# Nanobody binding to a Rhodocyclaceae Cache domain-containing protein

Target, a Cache domain-containing protein from a Rhodocyclaceae bacterium: MSTWKTLAIAATLGLSALSATAGQMQPQKDAQGFSVYRSAPGKADQLLDRAIEYMQDNSTERAFAAFNNQAGSFHDNDLYVFVVGINDGVMHAYGGAPEAIVGENVLELKDAAGKPIVQAMLETLKREEQGQVDYVWLNRVTNKVEPKTTVVRRVGDYMVGVGYYTLGH

Starting binder, a 119-residue nanobody (VHH): QVQLVESGGGLVQPGGSLRLSCAASGFSITKAFMYWVRQAPGKGPEWLSHMDPSGSDTKYTDSVKGRFTISRDNAKNTLYLQMNSLKPDDTAVYYCVARSLLLGGRDYWGQGTQVTVSS

Co-folded model of the target and the binder:
Amino acid sequence: MSTWKTLAIAATLGLSALSATAGQMQPQKDAQGFSVYRSAPGKADQLLDRAIEYMQDNSTERAFAAFNNQAGSFHDNDLYVFVVGINDGVMHAYGGAPEAIVGENVLELKDAAGKPIVQAMLETLKREEQGQVDYVWLNRVTNKVEPKTTVVRRVGDYMVGVGYYTLGH
Amino acid sequence: QVQLVESGGGLVQPGGSLRLSCAASGFSITKAFMYWVRQAPGKGPEWLSHMDPSGSDTKYTDSVKGRFTISRDNAKNTLYLQMNSLKPDDTAVYYCVARSLLLGGRDYWGQGTQVTVSS
Repeated sequence: MSTWKTLAIAATLGLSALSATAGQMQPQKDAQGFSVYRSAPGKADQLLDRAIEYMQDNSTERAFAAFNNQAGSFHDNDLYVFVVGINDGVMHAYGGAPEAIVGENVLELKDAAGKPIVQAMLETLKREEQGQVDYVWLNRVTNKVEPKTTVVRRVGDYMVGVGYYTLGH
Repeated sequence: QVQLVESGGGLVQPGGSLRLSCAASGFSITKAFMYWVRQAPGKGPEWLSHMDPSGSDTKYTDSVKGRFTISRDNAKNTLYLQMNSLKPDDTAVYYCVARSLLLGGRDYWGQGTQVTVSS
């Protein structure tokens, strides 16, 4: 047990860690050089609110095109908007990687742990206008399958969601 | 049937170059996240580089950034890794990996190709 010597080094690193954790706006990297940045939950909520407002002010066609634009204002590092049709189970927008999943029926989609994530999201919306689901999902920024929390809301015939990764929060 | 077949490995001197190929069948590489992973003797796998389904969002680890370039040819359904300025520490088996969002991030692995960097 060398915890006090490690704590003395950690106290020095603690001051550096306070600077690193409190003042760092740049993504951190793992030992292989991949990012470990994960957006705060409040940023996900803000993006979801903005996406809902956009859907209320625009046609669904225009909104889905905006959400699918990975260079646009609805994509921010590990944050993006997705939209699933409540009645058809089809992914209409997925800002993380539209080419991989838009147009597919995702009702039976399971995460790597076997959770039926879309069904769980739809279940939360049966009695409420907003729900929250925890699952595991590929984080494109970190290149890892990570725990994710996603907030979903009903907008007409659509479920609109934004998730944030919870590892390291 | 999903299949990934790597090729282009071999013996090369330090400072040399190789281009690895990964021929995919049973799916379109434009529908998956595509990865290069290597495993050196006695070490765990190292995830080196990836390309998203659009083909325009690419990432690299620091150990290979600037030396290795991931690319693809959609018409040939083939992923590439151009490896320049090779070092002895780059000696490993190199694998192509595809990750499918529709299966919750399930990985499909090739059998690997050996790269040896030695005088």

## The site

The target offers a hydrophobic surface, including Y94, A97, A100, I101, W137 and L138, alongside acidic E99 and E104, basic R140 and polar N143. Numbering is sequential along each chain and follows no antibody scheme.

In the starting binder's CDR1, K31 hydrogen-bonds to the backbone of target E99, F33 rests on target A97, L138 and R140, and Y35 hydrogen-bonds to target N143. In CDR2, P53 and S54 meet target E99, while D57 forms a salt bridge with target R140. In CDR3, R99 lies against target L138, L101 covers target Y94, A100, W137 and L138, and L102 meets target I101 and E104.

The structures and binding effects described here, however plausible, are computed rather than measured. Each trial makes one or two swaps in the baseline, the best binder design so far.

## The CDR1 face and the ends of CDR3

Trial 1 makes the swap F33Y in CDR1, and predicted affinity for the target decreases. The phenylalanine sits against target A97, L138 and R140, whereas the tyrosine only grazes target A97, E99 and R140. The binder also shifts, bringing its D52 near the like charge of target E99. Looser packing and repulsion could both contribute. The starting design remains the baseline.

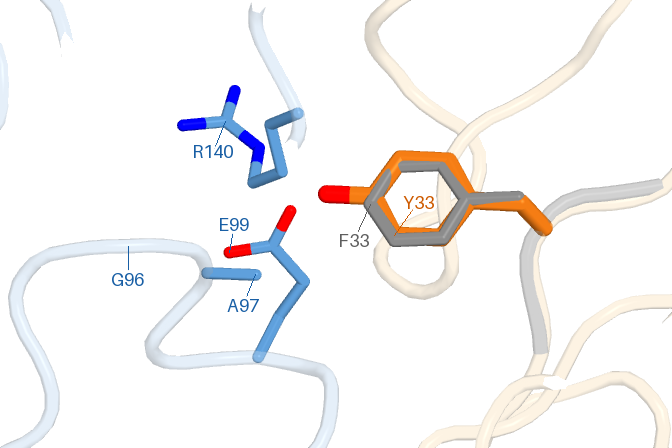
F33Y with target G96, A97, E99 and R140, showing the old side chain in gray, the new one in orange and target residues in blue. Here and below, any dashes link polar atoms that lie close in one sampled model; the discussion ignores those that don't recur across predictions.

Trial 2 makes D107L in CDR3, and the affinity prediction goes up. Neither side chain has a lasting contact with the target, so direct contacts do not explain the gain. The swap removes a negative charge, and the binder settles into a different pose, in which its K31 pairs with target E104. D107L joins the baseline.

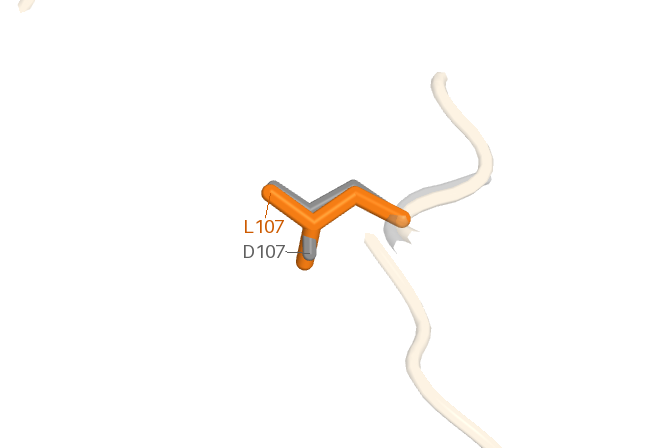
D107L, with no target residue near enough to be drawn.

Trial 3 pairs K31R with Y35D in CDR1. Should both be made, recognition of the target is expected to improve. The arginine keeps the lysine's salt bridge and packing with target E104. In a shifted pose, it adds contact with target A100 and hydrogen bonds to the backbone of target E99 and V102, as suits a guanidinium group that can donate in several directions. Binder Y35 by now only brushes target N143, and D35 has no stable partner. The contacts point toward the arginine, but this trial cannot divide the credit. Both swaps carry forward.

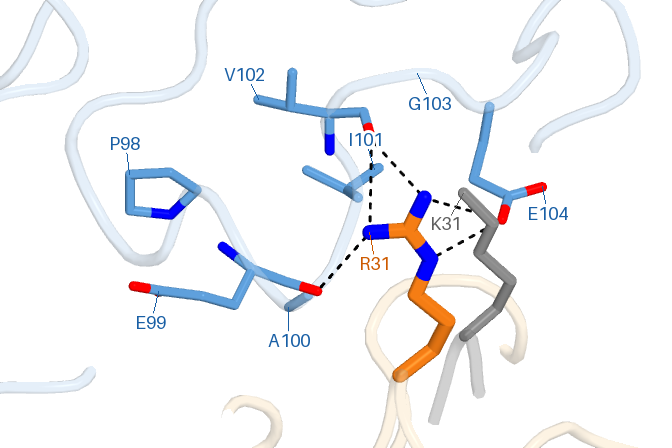
K31R beside the target stretch from P98 to E104.

Trial 4 makes R99L in CDR3. Think of it as a predicted downgrade to binding. Both side chains lie against target L138, although the pose moves, so the contacts give no clear cause. Leucine seems a natural match for a hydrophobic neighbor, but arginine's long aliphatic stem can pack there too, and its reach or charge may add something. The baseline keeps R99.

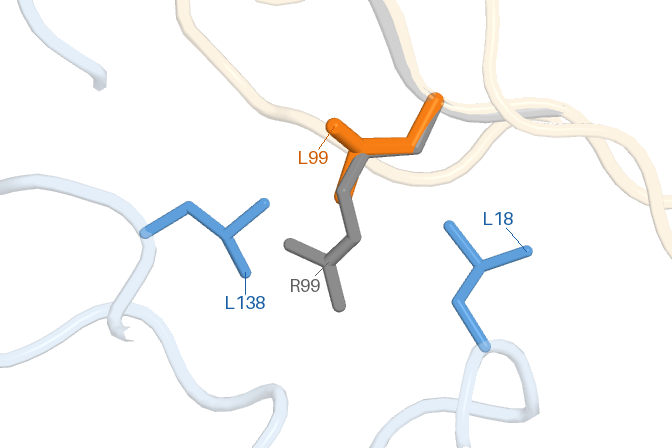
R99L with target L18 and L138.

## CDR2 and the target's charged residues

Trial 5 makes D52E in CDR2. As long as it is included, the binder is predicted to outbind the baseline. The aspartate has no regular target partner, while the glutamate forms a salt bridge with target R140, probably because one more methylene brings the charge within reach. As the pose adjusts, binder R99 gains a hydrogen bond to the backbone of target N143, and binder L107 comes to rest on target L7. The baseline now carries K31R, Y35D, D52E and D107L.

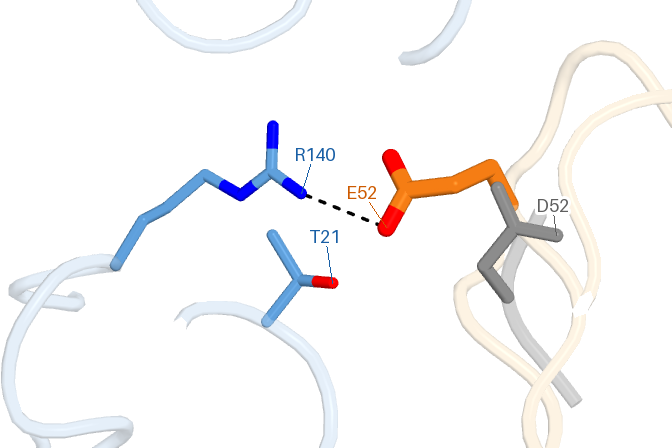
D52E with target T21 and R140.

Trial 6 makes K59L in CDR2, and the variant's predicted affinity falls sharply. The lysine has no persistent target contact, yet the leucine variant cannot be placed on the target with confidence. The contacts do not explain this, though an effect on local structure or surface charge is possible. K59 stays.

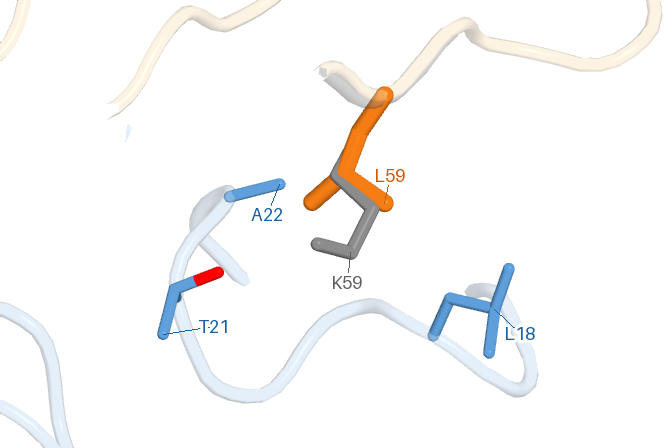
K59L with target L18, T21 and A22.

Trial 7 makes L102E in CDR3, and the affinity prediction goes far down. The leucine nestles against target I101 and E104, and no reliable pose emerges with glutamate. A likely reason is the loss of a well-fitting hydrophobic side chain, compounded by placing a negative charge beside target E104. The swap is dropped.

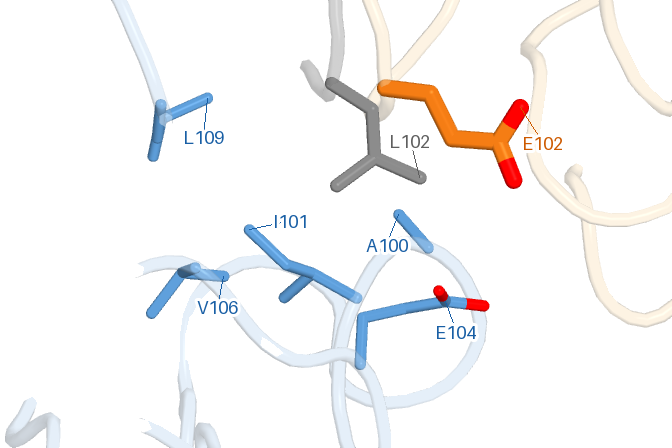
L102E with target A100, I101, E104, V106 and L109.

Trial 8 combines F33Y in CDR1 with P53L in CDR2. Should these be made, recognition is predicted to deteriorate. In this baseline, binder F33 touches target A97, A100 and R140. The tyrosine hydrogen-bonds to target R140 and lies against it, but leaves both alanines. The leucine keeps the proline's contacts with target E99 and A100.

In the shifted pose, binder H50 meets target G23, while binder S54 and L107 lose target E99 and L7 respectively. The new hydrogen bond apparently fails to offset the lost packing, though neither swap can be blamed alone. Neither is kept.

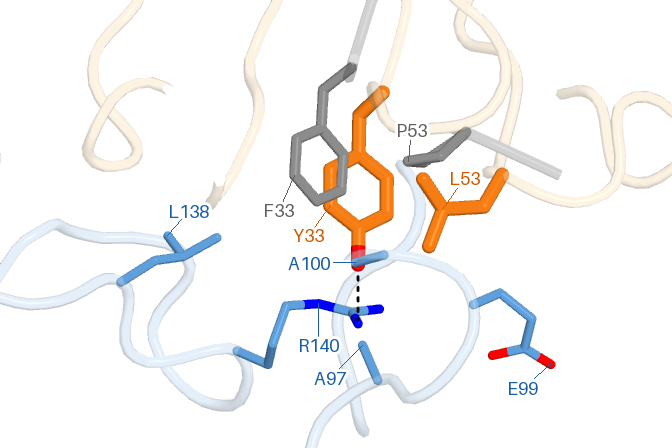
F33Y and P53L with target A97, E99, A100, L138 and R140.

## CDR1 and the target stretch from A97 to E104

Trial 9 makes T30H and R31F in CDR1. Think of the pair as a large downgrade to modelled binding. Binder T30 only skims target E99, but R31 supplies backbone hydrogen bonds and the salt bridge to target E104. A phenyl ring can provide neither, which may be why the variant has no dependable pose. The histidine could also contribute. The baseline is unchanged.

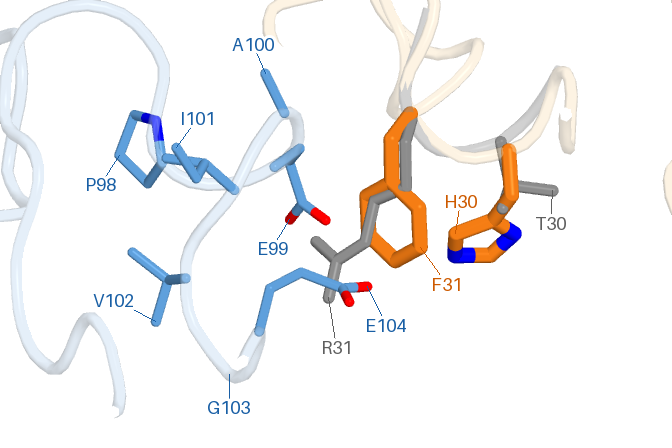
T30H and R31F beside target P98 through E104.

Trial 10 makes F33V. With this swap included, the binder is expected to fall far short of the baseline. The ring spans target A97, A100 and R140, whereas valine holds no consistent contact. The pose moves, giving binder S54 hydrogen bonds to target E99 and switching binder R99 from the backbone of target N143 to its side chain. Binder P53 loses target A100, and binder R106 loses its hydrogen bond to the backbone of target A112.

Together with the tyrosine results, this suggests a close fit for phenylalanine, with valine too short and an added hydroxyl poorly accommodated. F33 stays.

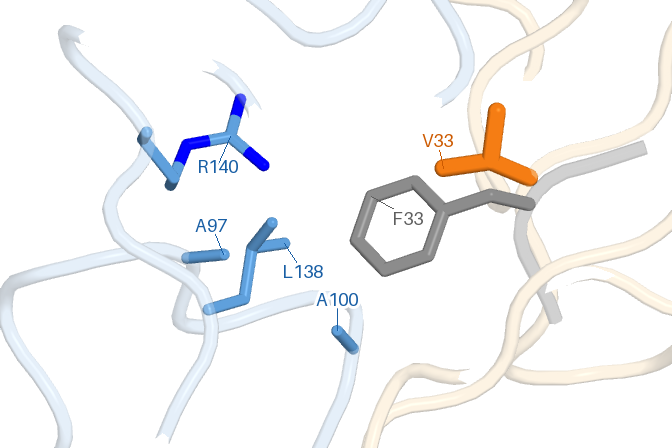
F33V with target A97, A100, L138 and R140.

## CDR3 and the supporting loops

Trial 11 makes G105D in CDR3, and computed affinity decreases greatly. The glycine lightly touches target V145. The aspartate lies against target L138 and hydrogen-bonds to its backbone. As the binder moves, its H50 reaches target G23, but its R106 loses the bond to target A112. The loop may need glycine's small size or flexibility, and a charge beside a hydrophobic residue may cost more than the new bond returns. G105 stays.

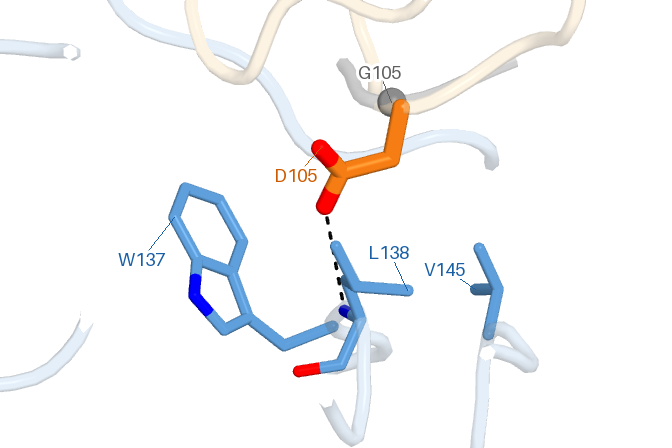
G105D with target W137, L138 and V145.

Trial 12 combines R31W in CDR1 with R99L in CDR3, and the affinity prediction is down steeply. The tryptophan still covers target A100 and E104, but without the salt bridge or backbone hydrogen bonds. The leucine still meets target L138, but without the bond to target N143. The pose shifts, and binder L107 leaves target L7. Both swapped positions keep their packing partners, suggesting that packing cannot replace the arginines' polar interactions. Both swaps are discarded.

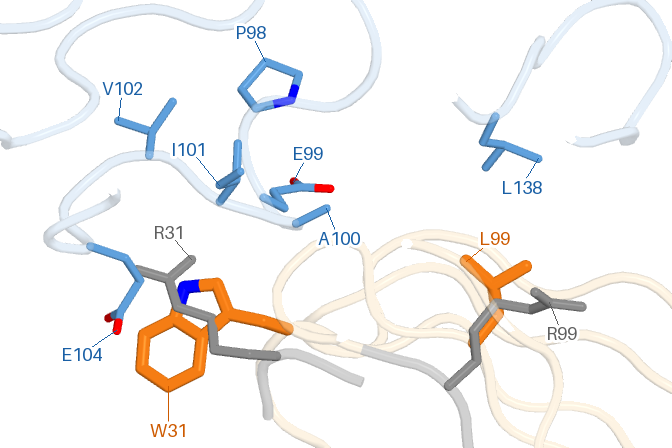
R31W and R99L with target E99, A100, V102, E104 and L138.

Trial 13 makes H50F in CDR2. Should it be adopted, recognition is expected to weaken. Neither ring engages the target steadily, but the binder shifts and its L107 parts from target L7. The effect therefore looks indirect, and the contacts do not show how it arises. H50 stays.

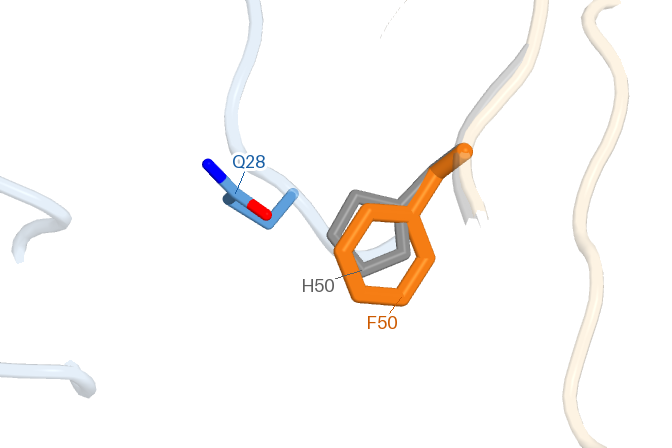
H50F with target Q28.

Trial 14 makes L102P in CDR3. Think of it as a major downgrade to predicted binding. The leucine's contacts with target I101 and E104 give way to a complex that cannot be modelled confidently. Proline adds no charge, so this result and L102E together suggest that leucine's own fit matters. Proline may also distort the loop by restricting its backbone. L102 stays.

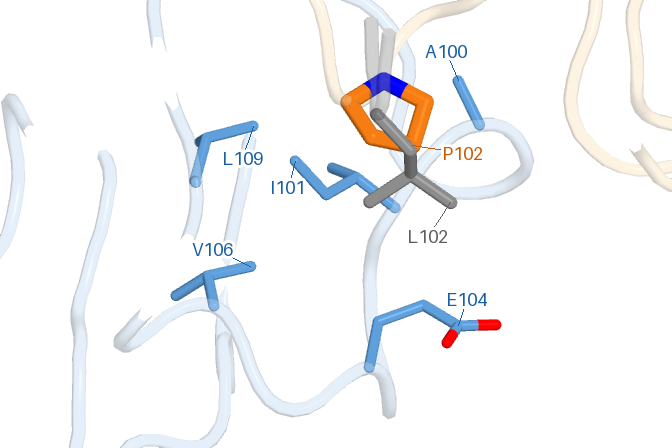
L102P with target A100, I101, E104, V106 and L109.

Trial 15 pairs H50M in CDR2 with G105Y in CDR3. As long as both are present, the binder is predicted to trail the baseline by a wide margin. Binder position 50 remains without a stable partner, while the tyrosine trades glycine's faint touch on target V145 for packing against target W137 and L138.

In the altered pose, binder F33 moves from target A100 to L138, and binder R99 gains a hydrogen bond to target N143. Binder R31 loses its bond to target V102, and binder S54 leaves target E99. Bulk at position 105 may displace better contacts, consistent with G105D, but the methionine's share is unknown. Neither swap is kept.

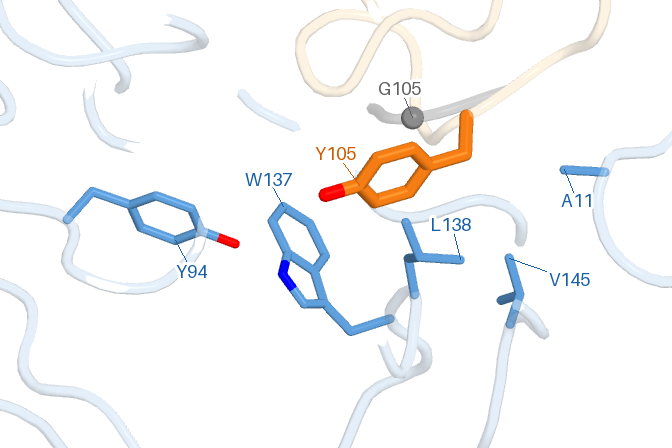
G105Y with target A11, Y94, W137, L138 and V145.

## Binder position 31 and the CDR3 base

Trial 16 makes R31A in CDR1 and R106L in CDR3, and the variant's predicted affinity drops heavily. No trustworthy pose is found. Alanine cannot reproduce the arginine's bonds to target E99, V102 and E104, and the leucine presumably forfeits the hydrogen bond to the backbone of target A112. Either loss could matter, and both arginines stay.

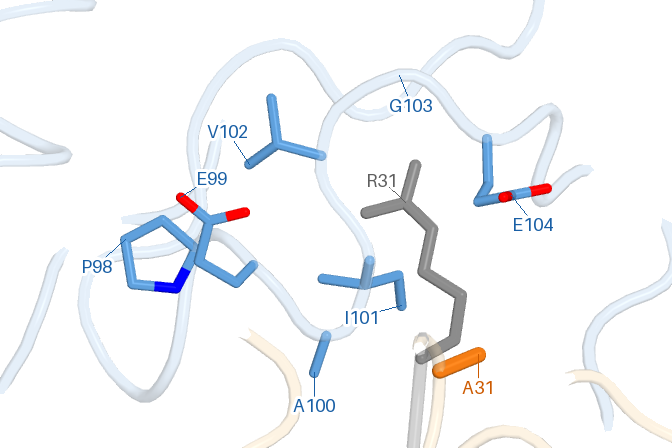
R31A beside target P98 through E104.

Trial 17 combines R31V with L107D, and the affinity prediction goes sharply down. The binder's placement becomes uncertain. Valine lacks the reach and charge to pair with target E104 as arginine does, while the aspartate undoes trial 2 and removes the leucine that rests on target L7. Both plausibly contribute, and the baseline stands.

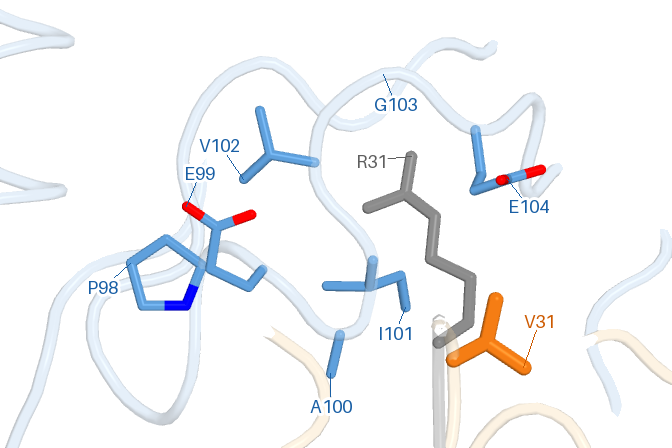
R31V beside target P98 through E104.

Trial 18 makes R31N alone. Should it be made, recognition is predicted to deteriorate severely, and the variant has no convincing pose. Asparagine can form hydrogen bonds, but it is short and neutral, so it probably cannot link the backbone of target E99 and V102 with the charge of target E104. This single swap shows that replacing the arginine can be enough for a large predicted loss. R31 stays.

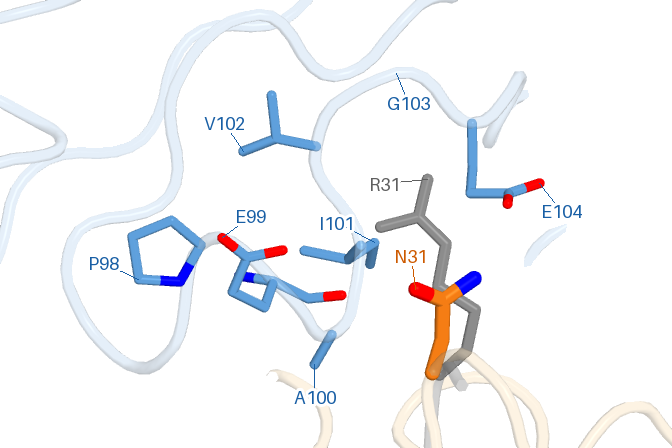
R31N beside target P98 through E104.

## The whole interface

The best design overall is the baseline set in trial 5, carrying K31R, Y35D, D52E and D107L. It is predicted to bind far better than the start, and its interface is modelled with confidence.

Final sequence: QVQLVESGGGLVQPGGSLRLSCAASGFSITRAFMDWVRQAPGKGPEWLSHMEPSGSDTKYTDSVKGRFTISRDNAKNTLYLQMNSLKPDDTAVYYCVARSLLLGGRLYWGQGTQVTVSS

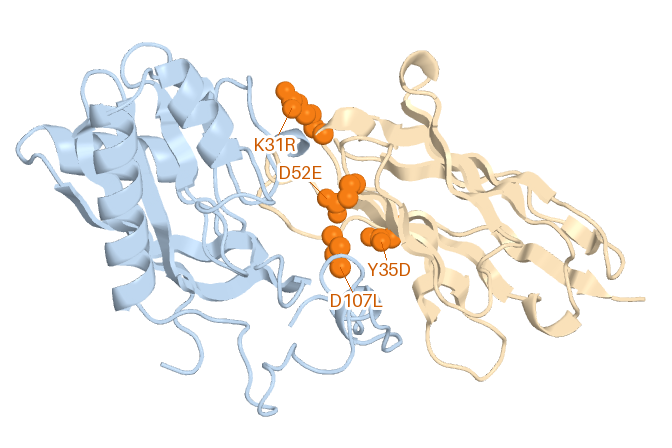
The final complex, with the target in pale blue, the binder in pale orange and the side chains that differ from the start as orange spheres.

The predictions favor long charged side chains opposite the target's charges. Arginine at binder position 31 pairs with target E104 and bonds to the nearby backbone, while glutamate at binder position 52 reaches target R140. Binder R99 and R106 add hydrogen bonds to the backbone of target N143 and A112 respectively, although R106 is never changed alone.

For packing, they favor phenylalanine at binder position 33, against target A97, A100 and R140, and leucine at 102, against target I101 and E104. Leucine also does better than aspartate at 107, near target L7. Binder L101 covers target Y94, A100, W137 and L138, and binder P53 and S54 meet target E99, but no trial isolates these three.

The predictions disfavor short or aromatic neutral replacements for binder R31, tyrosine or valine at 33, leucine at 99, and glutamate or proline at 102. They support keeping glycine at 105, where added contacts come with poorer modelled binding, and keeping H50 and K59, where hydrophobic swaps are costly even though neither residue steadily touches the target.